The binder, an antibody Fv, covered a surface of helices and an adjoining basic loop on Arabidopsis thaliana zinc finger CCCH domain-containing protein 19 (NERD). All structures and binding outcomes came from computed predictions of the interface, not from measurement.

Target sequence: SDETMEWASKELLDLVVHMRRGDRSFLPMLEVQTLLLAYIKRYNLRDPRRKSQVICDSRLQNLFGKSHVGHFEMLNLLDSHFLK

Starting Fv: VH: QVQLVESGGGVVQPGRSLRLSCTASGFTFNKVDMHWVRQAPGKGLEWVAAISYDGRDKVYADSVKGRFTISRDNSKNILFLQMDSLRLEDTAVYYCARDEWARSFDYWGQGTLVTFSS VL: DIQMTQSPSSVSASVGDRVTITCRASKGIISELAWYQQKPGKAPKLLIYDASSLQSGVPSRFSGSGSGSDFTLTISSLQPEDFATYYCQQTNTEPYTFGGGTKVEHK

Predicted structure:
């Protein structure tokens, strides 16, 4: 049933639920990418010295497994977090 | 001062190949993502391809996927676009562009023209 | 792909006029939008990034506004050097598509 299905990893769902005020409904990749960019902008996570880099906070570090990620790198890493 | 200089354009026959180069100076090349953008004569801008600062990640527009290859040599500060199986619709001025800030291109080269003879 | 619909396709204006150009994304892109100016025979020049942030060296008569899907570039008082073609670009996701352009020409 929809109740037992996880369309995304725990780490991605944490981001989605945070940004959507508890809503854990499926989002396609494009919507997740947009939501991730909104998160980075909201918390000002871009590295001012290396503007192509994102300085991961604790949530993004859990999601990406790194303290810093390149812009294209993080978008590519999202793919493995989609489970269904 | 930031400079990007494209070269390698010319007149070719359909189906042939060309390799474009973009020589960069005035900034730390290996810390910025780079893009190719093209513009057909009298037309608008079309994004073509991007490559990450370290060369590991490459993305392409559907219109060129499988035919074009973006690459970079960070030791020589050169960006490349290998264009294979060229078609008439690839006619354009090709620009390289620096992506220092979130997919916004703050510096562009002068462009290099690719055209065809029949 | 995110389509960018830019309007108008051209505008005739005089020096001193206020010029407004709009850009609509087929999907919400928050503030992931850039504006470029291009003169004939030249490469595009970045004016505005992140929807409303003015690029260094760009005159303050240029401003950007909007969020989500609808965006506006405003030239508050057109100068002779502002006759050019203007493009928006979504910076949200690949392919990083451009609008069709708006030619601002002398009345």
């Amino acid at each position: 049933s929809d109740e037992t299905m996880e369309w995304a990893s725990k780490e991605l769902l944490d981001l989605v639920v945070h940004m959507r005020r508890g809503d854990r409904s499926f989002l396609p990749m494009l919507e997740v990418q947009t939501l991730l960019l909104a998160y980075i902008k909201r918390y000002n996570l871009r590295d001012p010295r290396r503007k192509s880099q994102v300085i991961c906070d604790s949530r993004l570090q859990n999601l990406f497994g790194k303290s810093h990620v390149g812009h294209f790198e993080m978008l590519n890493l999202l793919d493995s977090h989609f489970l269904k | 001062q930031v400079q990007l200089v494209e070269s390698g354009g010319g007149v070719v026959q359909p189906g042939r190949s060309l390799r474009l180069s973009c020589t960069a100076s005035g900034f730390t090349f290996n810390k910025v993502d780079m893009h190719w953008v093209r513009q057909a004569p009298g037309k608008g801008l079309e994004w073509v391809a991007a490559i990450s600062y370290d060369g590991r990640d490459k993305v392409y527009a559907d219109s060129v996927k499988g035919r074009f290859t973006i690459s970079r040599d960070n030791s020589k500060n050169i960006l490349f676009l290998q264009m294979d199986s060229l078609r008439l619709e690839d006619t354009a001025v090709y620009y390289c562009a620096r992506d220092e800030w979130a997919r916004s291109f703050d510096y562009w080269g002068q462009g290099t023209l690719v055209t065809f003879s029949s | 792909d995110i389509q960018m619909t830019q309007s108008p396709s051209s505008v005739s204006a005089s020096v001193g006029d206020r010029v407004t150009i709009t850009c609509r994304a087929s999907k919400g892109i928050i503030s992931e939008l850039a504006w470029y100016q291009q003169k004939p025979g030249k490469a595009p020049k970045l004016l505005i990034y992140d929807a409303s942030s003015l690029q260094s060296g760009v005159p303050s008569r240029f401003s950007g506004s909007g969020s989500g899907s609808d965006f506006t570039l405003t030239i508050s008082s057109l100068q002779p050097e502002d006759f050019a073609t203007y493009y928006c670009q979504q910076t949200n996701t690949e392919p990083y598509t451009f609008g069709g352009g708006t030619k601002v020409e002398h009345k």

Binder residues carry the prefix HC (heavy chain) or LC (light chain), and unprefixed residues belong to the target. Numbering is sequential along each chain and follows no antibody scheme.

In the starting model, the LC lay along the helix spanning L30 to K41, while the HC met K51, S52 and Q53 and the helix bearing H71, F72 and N76. Each trial made a substitution in the template, meaning the best design up to that point, and was compared with it.

Trial 1 introduced LC E32W, which, put simply, was predicted to make the Fv hold the target far less tightly. The CDR-L1 glutamate had rested against L37 and formed a salt bridge with K41, whereas the tryptophan variant could not be placed reliably on the target. A bulky, neutral ring was probably a poor replacement for the charge partner of K41, and the glutamate was retained.

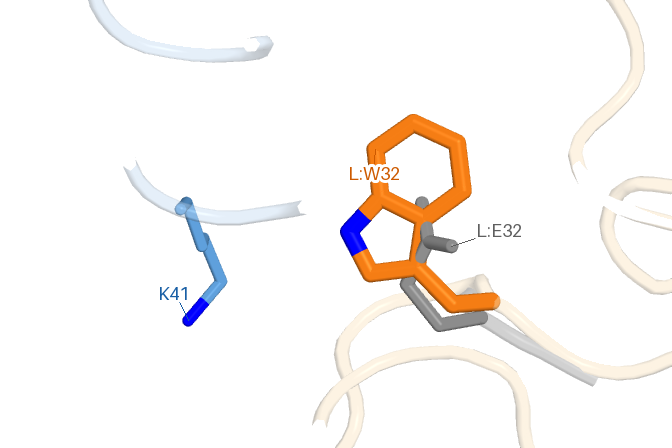
LC E32W near K41, with the old binder laid onto the new pose; close-ups show the old side chain in gray, the new one in orange and target residues in blue. Here and below, any dashes link polar atoms that lie close in one sampled model; some don't hold up in repeat predictions, and the text doesn't count them.

For HC V32Y in trial 2, predicted binding improved relative to the template. Neither residue at this CDR-H1 position touched the target consistently, but HC E100 gained a salt bridge with K51 and HC W101 came against R46. The tyrosine may therefore have acted indirectly, by supporting CDR-H3. It was carried forward.

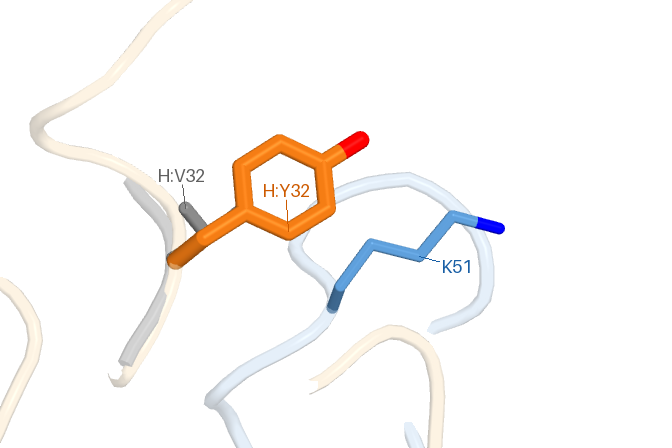
HC V32Y, shown with K51.

In trial 3, the computed outcome of HC Y32W was a loss of binding. The tryptophan reached K51, but LC I30 parted from K41 and LC Y96 from F72. The larger ring possibly shifted the Fv enough to outweigh its new contact, and the template kept tyrosine.

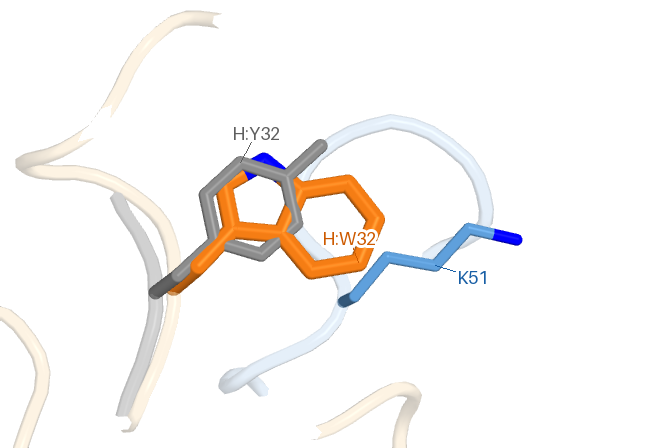
HC Y32W, shown with K51.

The LC K27Y variant of trial 4 was expected to bind on par with the template. In CDR-L1, lysine had touched L30 and paired with the charge of E31, while tyrosine lay against both without a salt bridge. HC D57 gained contact with E73, but HC W101 left K51 and LC I30 left L37 and A38. These changes apparently balanced, and the substitution was not kept.

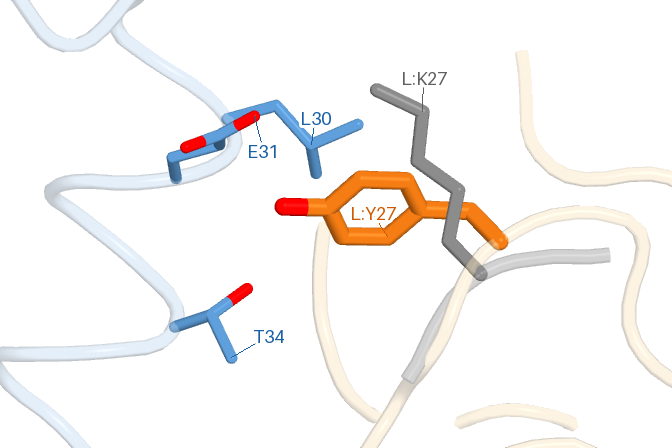
LC K27Y beside L30, E31 and T34.

In trial 5, HC K31Q was a predicted gain for binding. The CDR-H1 lysine had hydrogen-bonded to S52 through its backbone, and the glutamine only grazed R49, R50, K51 and S52. These contacts did not explain the gain, although removing a positive charge beside so basic a loop plausibly eased repulsion. The variant became the template.

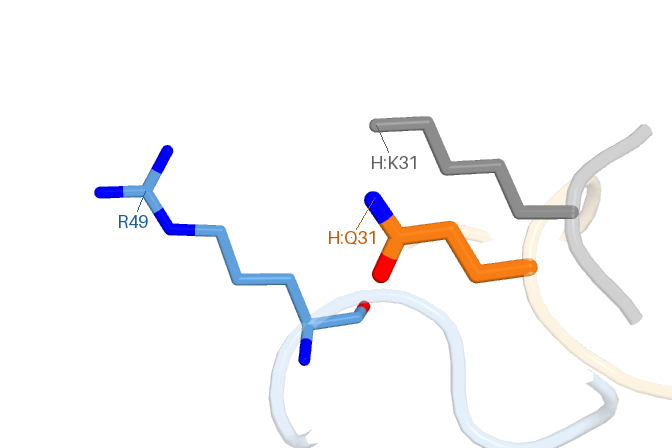
HC K31Q, shown with R49.

Trial 6 tested HC Q31L, which in the model left the Fv holding the target about as tightly as before. Leucine leaned on R50 and made a backbone hydrogen bond to S52. HC Y53 traded S52 for R50, while HC Y32 and HC E100 lost their packing against K51. The similar results for a polar and a nonpolar residue suggested that the absence of positive charge mattered most here. Glutamine stayed.

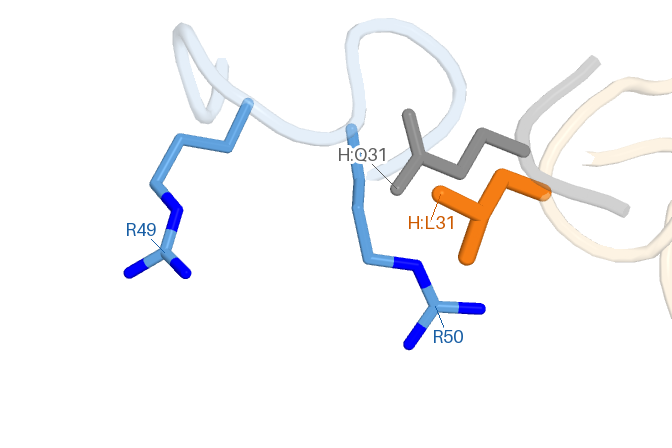
HC Q31L beside R49 and R50.

With LC E94M in trial 7, computed binding improved over the template. The CDR-L3 glutamate had made no lasting target contact, whereas methionine settled against F72. HC S52 also reached that ring, although LC Y96 left it, and backbone hydrogen bonds formed from HC Q31 to K51 and from HC W101 to R46. A flexible, nonpolar side chain probably suited the phenylalanine better than a carboxylate did. The substitution was adopted.

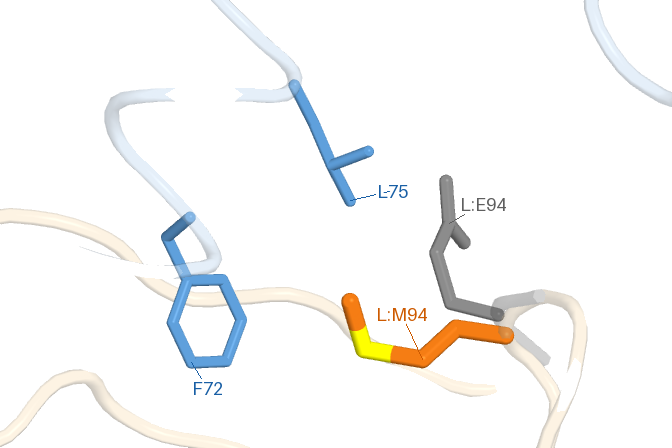
LC E94M beside F72 and L75.

The predicted outcome of LC N92K, in trial 8, was a large loss of binding. The CDR-L3 asparagine had both nestled against T34 and hydrogen-bonded to it. Lysine kept a hydrogen bond but lay against L37, and HC Q31 lost its backbone bonds to K51 and S52, even as HC W101 gained V54 and H71. A longer, cationic side chain on the helix carrying K41 may have unsettled the whole pose. The template was unchanged.

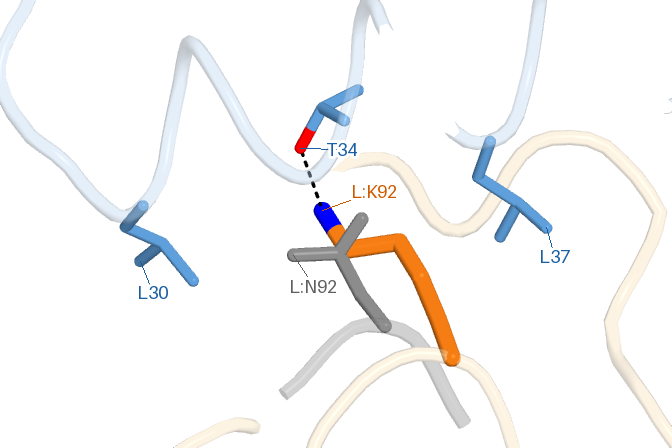
LC N92K beside L30, T34 and L37.

In trial 9, the HC E100S variant was expected to match the template in binding. The CDR-H3 glutamate had lain along K51 in a salt bridge, and serine scarcely reached that lysine. HC W101 gained contact with S52, Q53 and V54, while HC Q31 lost its bonds to S52. Better seating of the tryptophan perhaps offset the missing charge pair. Serine was not carried forward.

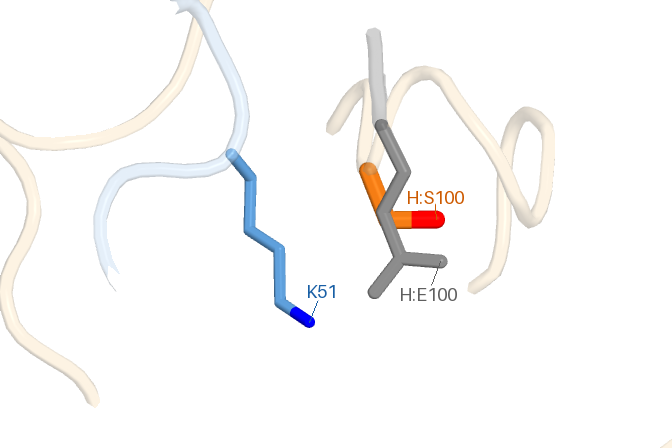
HC E100S, shown with K51.

LC I30L, in trial 10, was computed to be binding-neutral. The CDR-L1 isoleucine had touched T34, and leucine extended to A38 as well, while HC V59 lost F72 and HC A102 lost H71. This helical face seemed to accept either aliphatic shape, and isoleucine remained.

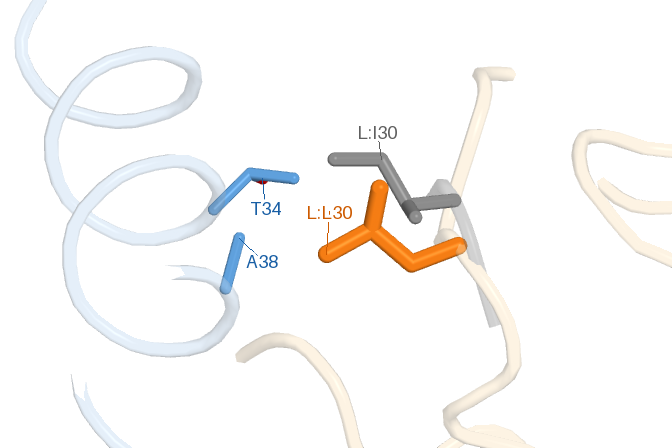
LC I30L beside T34 and A38.

Trial 11 introduced HC E100D, which was predicted to make the Fv hold the target more tightly. Aspartate preserved both the packing and the salt bridge with K51. HC W101 again spread onto S52, Q53 and V54, giving up hydrogen bonds to R46 and D47. Taken with the serine result, this suggested that a shorter side chain let the tryptophan settle, with a net benefit when the negative charge was also kept. Aspartate entered the template.

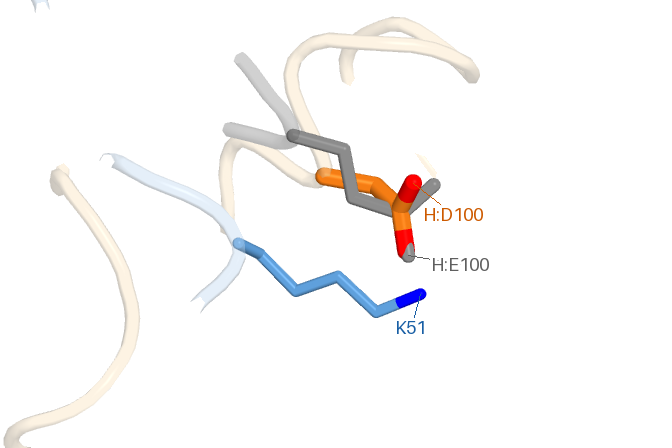
HC E100D, shown with K51.

For HC W101T in trial 12, modelled binding deteriorated sharply. The CDR-H3 tryptophan had lain among R46, S52, Q53, V54, H71 and M74, with a hydrogen bond to H71. Threonine offered only contact with K51 and backbone hydrogen bonds to R46 and K51, and HC R103 came close to the similarly charged R46. The small side chain probably could not span the gap between loop and helix, and it was not retained.

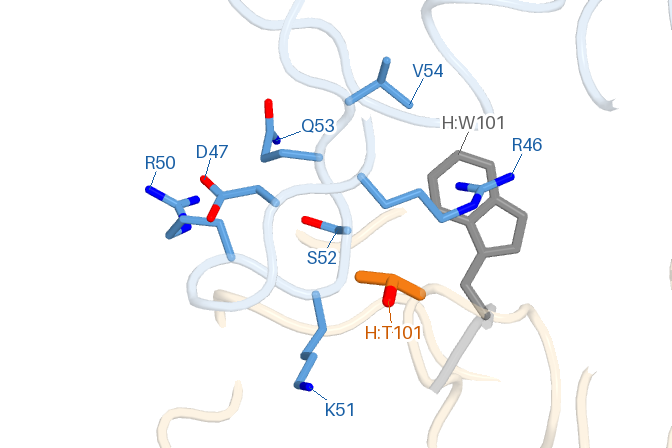
HC W101T among R46, D47, R50, K51, S52, Q53 and V54.

In trial 13, the computed outcome of HC W101Q was a large loss of binding. Glutamine touched R46 and K51 and hydrogen-bonded to the backbone of D47, R50 and K51, but lacked the tryptophan's contacts with V54, H71 and M74. Polar bonds to the loop apparently could not replace a broad aromatic surface, so tryptophan stayed.

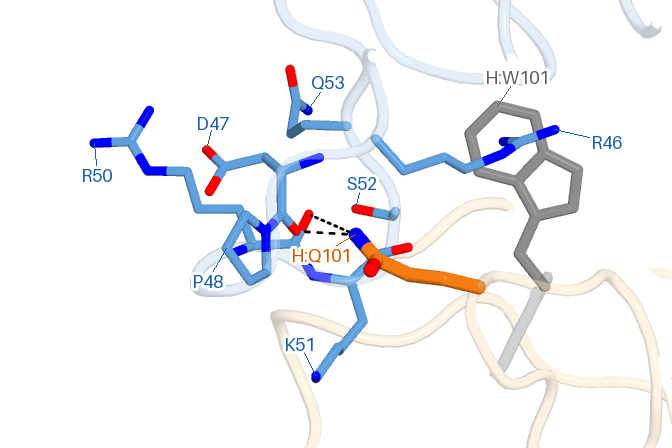
HC W101Q among R46, D47, P48, R50, K51, S52 and Q53.

The HC D33N variant of trial 14 was expected to bind slightly more strongly than the template. Both residues at this CDR-H1 position sat against S52 and F72. HC Q31 regained a backbone bond to S52 and HC W101 reached I40, although the latter lost its hydrogen bond to H71. A neutral amide may have been easier to bury beside F72 than a charge. The substitution was kept.

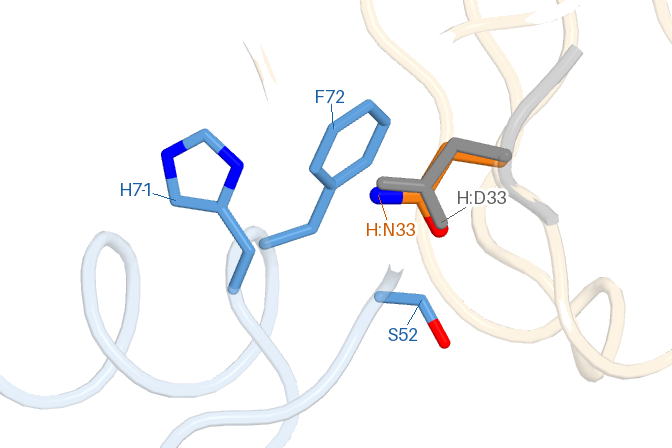
HC D33N beside S52, H71 and F72.

The highest-ranked variant was thus HC K31Q + HC V32Y + HC D33N + HC E100D + LC E94M. It was predicted to bind far better than the starting Fv, and its interface was modelled with confidence.

Final Fv: VH: QVQLVESGGGVVQPGRSLRLSCTASGFTFNQYNMHWVRQAPGKGLEWVAAISYDGRDKVYADSVKGRFTISRDNSKNILFLQMDSLRLEDTAVYYCARDDWARSFDYWGQGTLVTFSS VL: DIQMTQSPSSVSASVGDRVTITCRASKGIISELAWYQQKPGKAPKLLIYDASSLQSGVPSRFSGSGSGSDFTLTISSLQPEDFATYYCQQTNTMPYTFGGGTKVEHK

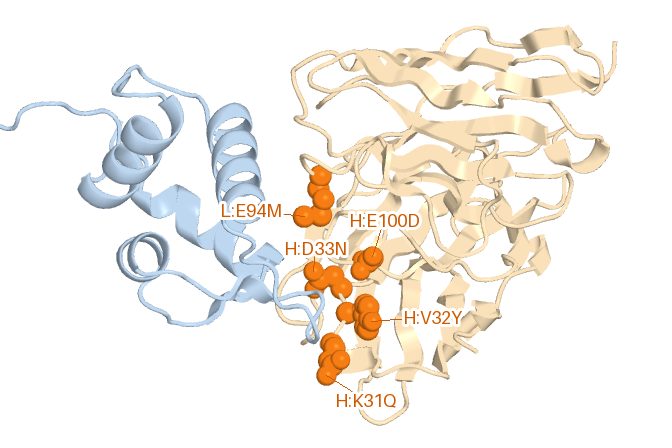
The whole final complex, with the target in pale blue, the binder in pale orange and the side chains that differ from the start as orange spheres.

Overall, the predictions favored a large aromatic anchor, HC W101, lodged among I40, R46, K51 to V54, and H71. At the basic loop they favored the short acid HC D100 paired with K51, an uncharged residue at HC position 31, and tyrosine over valine or tryptophan at HC position 32. Around F72 they favored neutral side chains, namely the nonpolar LC M94 and, by a small margin, HC N33.

Along the helix from L30 to K41, the preferred arrangement kept the acid LC E32 opposite K41 and the compact amide LC N92 on T34, while LC position 27 tolerated tyrosine and LC position 30 leucine. The predictions argued against replacing the tryptophan anchor with a smaller polar residue, placing tryptophan at position 32 of either binder chain, and placing lysine at HC position 31 or LC position 92.